# Nanobody substitutions at a site on a MutT enzyme

A tryptophan on a β-strand marked the binding site on the target, the NUDIX-family 8-oxo-dGTP pyrophosphatase MutT from Rhodanobacteraceae. All structures and binding effects were computed, with no experimental measurements.

Target sequence: MNGIDAQRLRRAVRDLADPPAGDGWNTADLADALGDGPLRQAAVLVPFVRRGDDLSVLFTRRAGHLRTHAGQVSFPGGAIDADDADAVAAALRETEEETGILPADVEPFGFLDGFDTVSGYHVFPVTGFVRGGYLLRMQEAEVDEVFEVPLDFLLAPVNLRRERIDWRGKARTIYAYEWEGRRIWGATAAMLKNLIDRLERSA

Starting nanobody: QVQLQESGGGLVQPGGSLRLSCAASGSTFSSLILGWYRQPPGKQREWVATILDNGRTLYADSVKGRFAISRDNAKNTVYLQMNDLKPEDTAVYYCNAFNSSGQSWGQGTQVTVSS

Numbering ran sequentially along each chain, without an antibody scheme. Substitutions were made in the nanobody, each on the best design so far, called the parent.

Initially, the nanobody's Ile33 and Phe98 lay against target Trp167. Its Tyr37 hydrogen-bonded to the target backbone at Asp166 and Arg168, as did its Gln103 at Asp166.

## 1. Positions 99 and 100

Changing asparagine 99 to glycine and serine 100 to proline, in CDR3, improved predicted engagement of the target. Position 99 still grazed target Trp185. Pro100 kept the backbone hydrogen bond to target Arg183 and lay against Trp185, but no longer packed against Arg183. No new contact explained the gain, though glycine and proline may together have suited the loop's turn. This design became the parent.

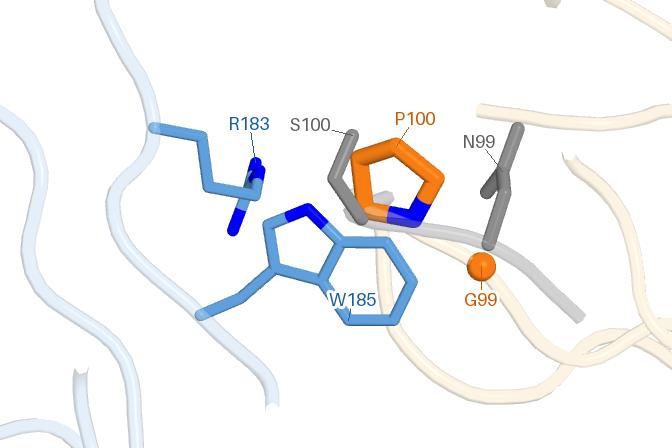
Asparagine 99 to glycine and serine 100 to proline near target Arg183 and Trp185, with old side chains gray, new ones orange and target residues blue. Only one of the repeated predictions is pictured each time, with dashes for its possible hydrogen bonds; only those that persist from model to model count as bonds in the text.

## 2. Positions 53 and 54

Aspartate 53 to proline with asparagine 54 to glutamate, in CDR2, left computed binding about level. Proline replaced a hydrogen bond to target His69 with packing, perhaps an even exchange, while Glu54 only skimmed the site. The parent was retained.

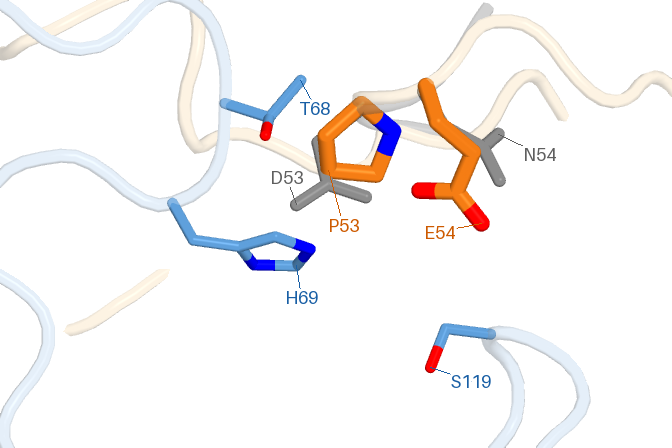
Aspartate 53 to proline and asparagine 54 to glutamate, with target Thr68, His69 and Ser119.

## 3. Positions 98 and 101

The design with phenylalanine 98 to arginine and serine 101 to lysine was predicted to perform far worse than the parent. No reliable pose emerged. In the parent, Phe98 rested on target Ile165, Ile174 and Trp185, a nonpolar patch probably ill suited to a charge. Lys101 may also have been repelled by target Arg183.

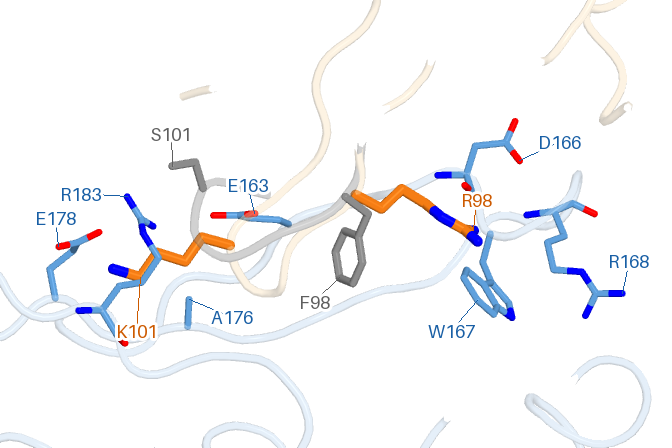
Phenylalanine 98 to arginine and serine 101 to lysine, overlaid on the parent's pose, with target residues including Trp167 and Arg183.

## 4. Position 54

Asparagine 54 to glutamate alone kept predicted affinity essentially unchanged. Both side chains merely brushed target Thr68 and Ser119, so the charge apparently found no partner. The nanobody's Tyr37 gained packing against target Arg168, but the substitution was not kept.

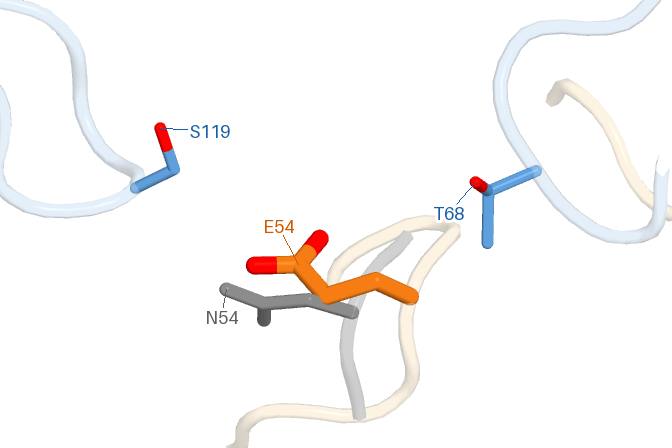
Asparagine 54 to glutamate, with target Thr68 and Ser119.

## 5. Positions 54 and 102

After asparagine 54 to lysine and glycine 102 to isoleucine, predicted affinity fell sharply. Both original residues had been marginal contacts, Gly102 with target Glu163. A branched side chain may have strained CDR3, but without a credible pose the cause remained unresolved.

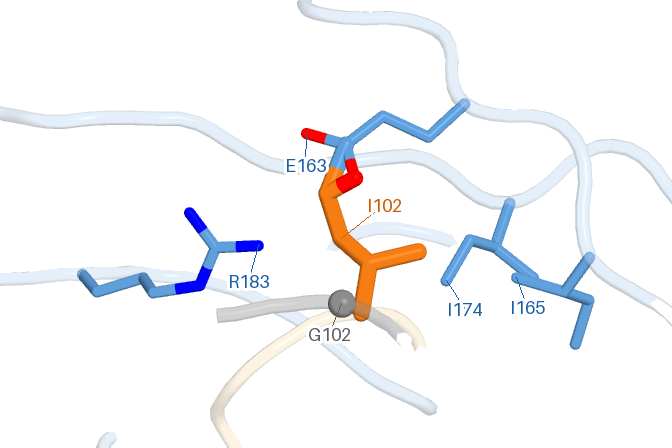
Glycine 102 to isoleucine, with target Glu163, Ile165, Ile174 and Arg183.

## 6. Position 102

Owing to glycine 102 to asparagine, the modelled complex weakened. Asparagine grazed target Arg183 as well as Glu163 but formed no firm interaction. This suggested that the loop needed glycine's small size or backbone freedom.

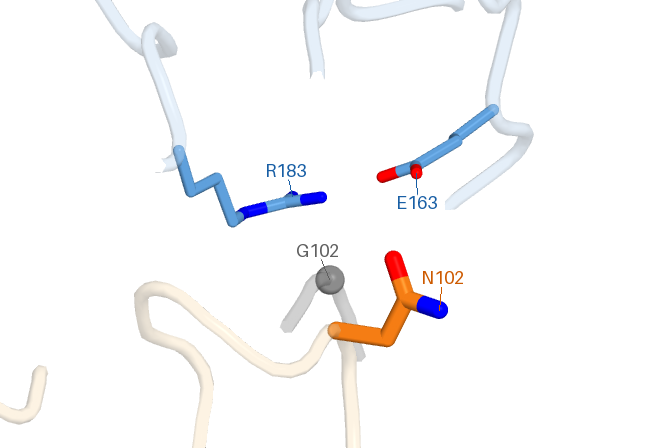
Glycine 102 to asparagine, with target Glu163 and Arg183.

## 7. Positions 33 and 53

Isoleucine 33 to valine, in CDR1, with aspartate 53 to isoleucine brought a loss in predicted engagement. Val33 still met target Trp167, while Ile53 traded the hydrogen bond to target His69 for packing against Thr68 and His69. Design 2 had lost that bond without penalty, so the smaller valine or the bulkier isoleucine may have mattered more.

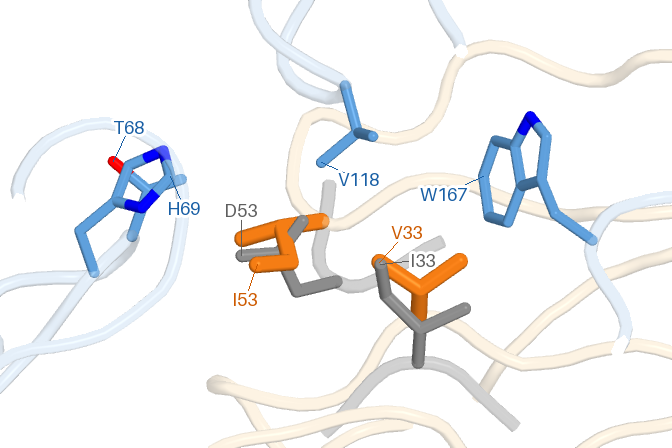
Aspartate 53 to isoleucine and isoleucine 33 to valine, with target Thr68, His69, Val118 and Trp167.

## 8. Positions 52 and 102

Leucine 52 to phenylalanine with glycine 102 to tryptophan was strongly negative for computed binding. The nanobody could not be placed with confidence. Leu52 had lightly touched target Val118 and Trp167, and Gly102 had skimmed Glu163. Either new ring could have crowded the interface.

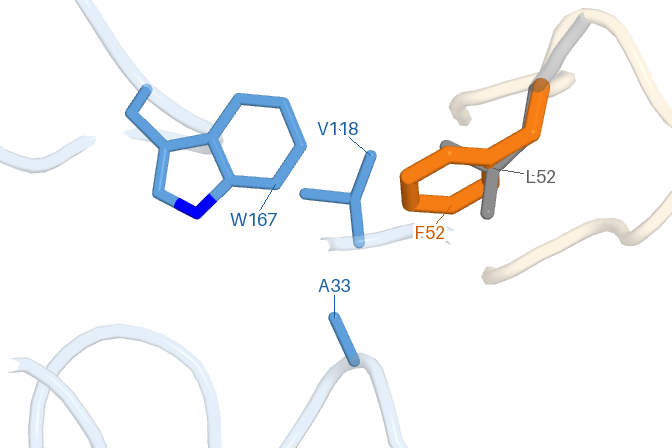
Leucine 52 to phenylalanine, overlaid on the parent's pose, with target Ala33, Val118 and Trp167.

## 9. Positions 50 and 100

The design with threonine 50 to phenylalanine and proline 100 to serine was predicted to perform on par with the parent. Where threonine had grazed target Arg168, Phe50 packed against both it and Trp167. Ser100 preserved proline's contacts, and the nanobody's Tyr37 gained a hydrogen bond to target Asp166. The added contacts may have offset the loss of proline, or neither substitution mattered much. The parent stayed.

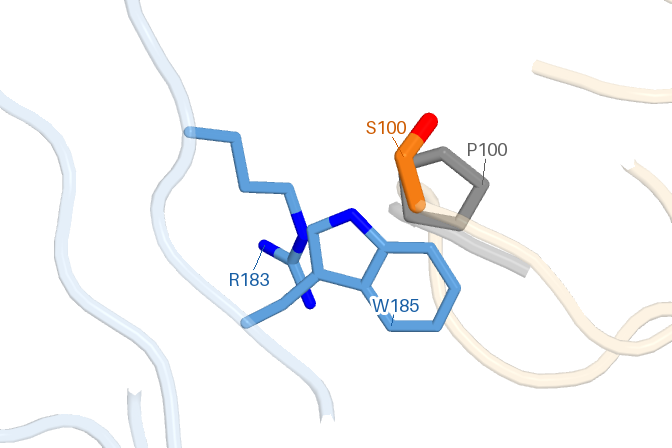
Proline 100 to serine, with target Arg183 and Trp185.

## 10. Position 98

Phenylalanine 98 to isoleucine raised predicted affinity. Isoleucine kept target Ile165 but exchanged Ile174 and Trp185 for Trp167, which the nanobody's Thr50 now also reached. The nanobody lost Ile33's contact with Trp167, Trp105's with Asp166, and Pro100's backbone bond to Arg183. A compact, branched hydrophobe apparently fitted this strand well enough to outweigh those losses. This design became the parent.

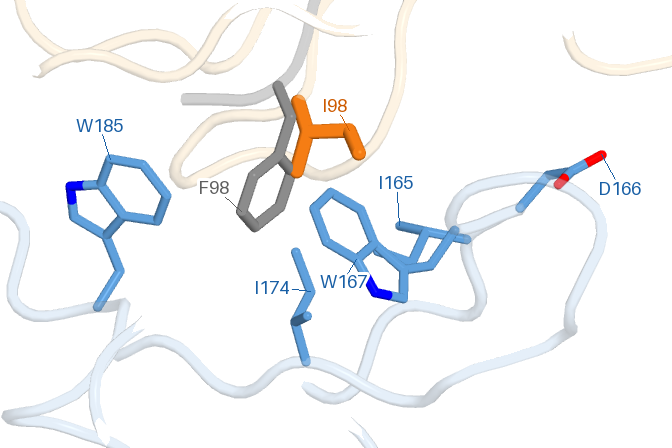
Phenylalanine 98 to isoleucine, with target Ile165, Asp166, Trp167, Ile174 and Trp185.

## 11. Position 53

After aspartate 53 to proline, predicted affinity was about the same. Proline lost the hydrogen bond to target His69 and made no lasting contact. Target Trp167 exchanged the nanobody's Thr50 and Ile98 for Ile33, while nanobody Asn54 met target Ser119 and Pro100 regained its bond to Arg183. The His69 bond thus seemed replaceable, but the parent was retained.

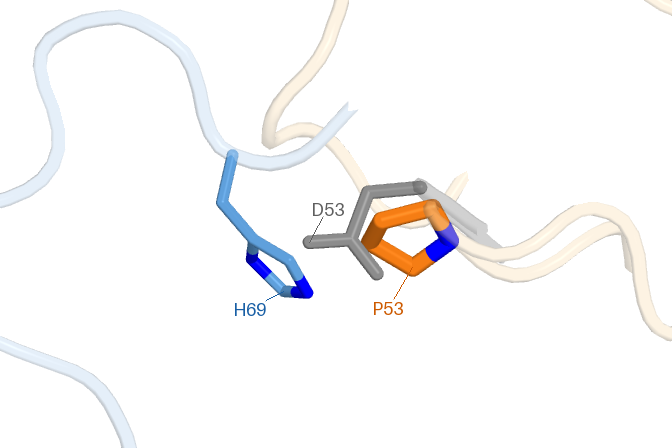
Aspartate 53 to proline, with target His69.

## 12. Positions 28 and 54

With threonine 28 to aspartate and asparagine 54 to glutamate, the modelled complex strengthened. Asp28, in CDR1, came within reach of target Ala70, where threonine had made no steady contact. Glu54 now packed against target Thr68 and His69, and the nanobody's Arg56 gained a hydrogen bond to the backbone of target Val118. CDR2 may have seated more closely, but Glu54 alone had been neutral on an earlier parent, so neither substitution could be credited separately. Both were carried forward.

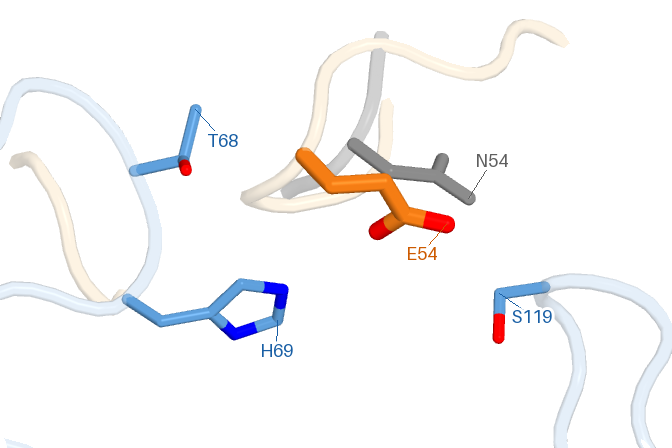
Asparagine 54 to glutamate, with target Thr68, His69 and Ser119.

## 13. Position 98

Isoleucine 98 to lysine caused a large loss in predicted engagement. No dependable pose remained. Lysine put a charge where isoleucine had packed against target Ile165 and Trp167. In line with design 3, this position appeared to need a nonpolar side chain.

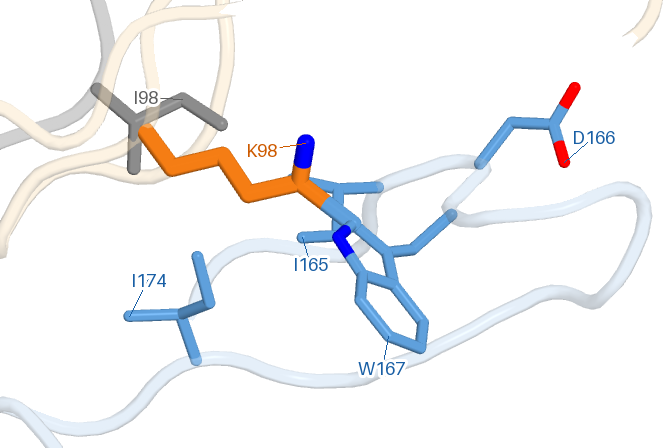
Isoleucine 98 to lysine, with target Ile165, Asp166, Trp167 and Ile174.

## 14. Positions 99 and 103

Glycine 99 to serine with glutamine 103 to phenylalanine was heavily unfavorable for computed binding. The pose became uncertain. Gln103 had lain along target Ile165 and Asp166 and hydrogen-bonded to the Asp166 backbone, which a phenyl ring cannot do. Serine may also have crowded the space near target Ile174 and Trp185.

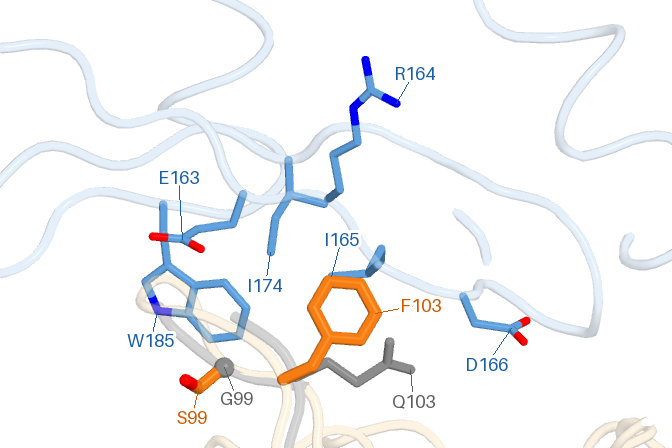
Glutamine 103 to phenylalanine and glycine 99 to serine, overlaid on the parent's pose, with target residues including Ile165, Asp166 and Trp185.

## 15. Positions 30 and 52

The design with serine 30 to threonine and leucine 52 to arginine was predicted to perform worse than the parent. Position 30 still brushed target Ala70, position 52 still packed against target Val118, and nanobody Ile33 regained target Trp167. These contacts did not explain the decline, though a charge beside valine may have been costly.

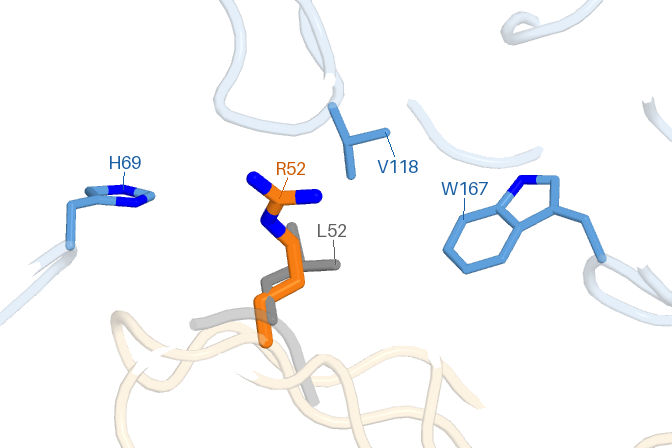
Leucine 52 to arginine, with target His69, Val118 and Trp167.

## 16. Positions 101 and 102

Serine 101 to tyrosine with glycine 102 to isoleucine greatly lowered predicted affinity. Tyr101 replaced a hydrogen bond to target Arg183 with packing, and Ile102 pressed against target Glu163 and Ile174. The nanobody's Ile33, Pro100 and Trp105 recovered earlier contacts, while its Glu54 lost target His69. Added bulk may have distorted CDR3, consistent with the other replacements of Gly102.

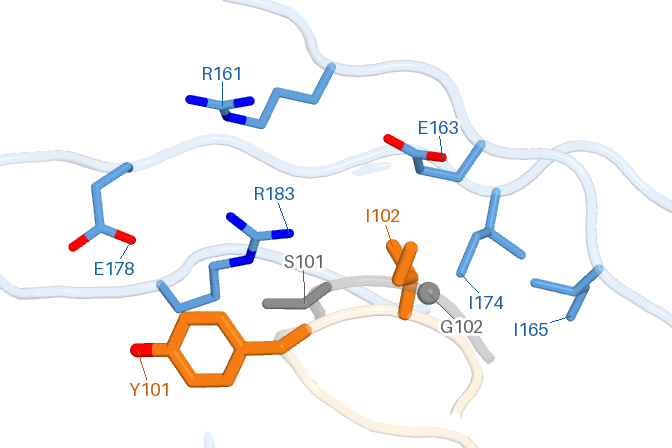
Glycine 102 to isoleucine and serine 101 to tyrosine, with target residues including Glu163, Ile174 and Arg183.

## Final design and site preferences

Design 12 was the best overall, carrying Asp28, Glu54, Ile98, Gly99 and Pro100. It was predicted to bind far better than the starting nanobody, with moderate confidence in the interface.

Final nanobody: QVQLQESGGGLVQPGGSLRLSCAASGSDFSSLILGWYRQPPGKQREWVATILDEGRTLYADSVKGRFAISRDNAKNTVYLQMNDLKPEDTAVYYCNAIGPSGQSWGQGTQVTVSS

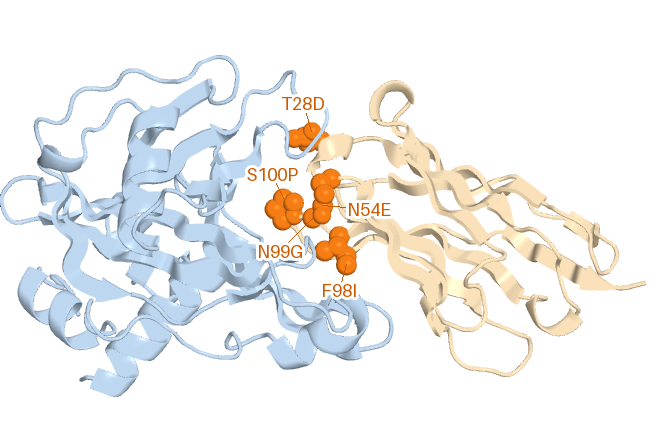
The final complex, with the target pale blue, the nanobody pale orange and side chains differing from the start as orange spheres.

The predictions favored a compact hydrophobe at nanobody position 98, against target Ile165 and Trp167. Beside it, they favored a lean CDR3, with Gly99, Pro100 on target Trp185, Ser101 bonded to target Arg183, and glycine at 102. Nanobody Gln103 and Tyr37 supplied hydrogen bonds to the target strand's backbone, although neither was tested alone.

In CDR2, the favored arrangement placed Leu52 against target Val118 and Glu54 against target Thr68 and His69, the latter helping only when accompanied by Asp28. Position 53 tolerated aspartate or proline. The predictions argued most clearly against positive charge at 98 and any side chain tried at 102. Paired substitutions also cautioned against aromatic rings at 101 or 103 and larger residues at 52.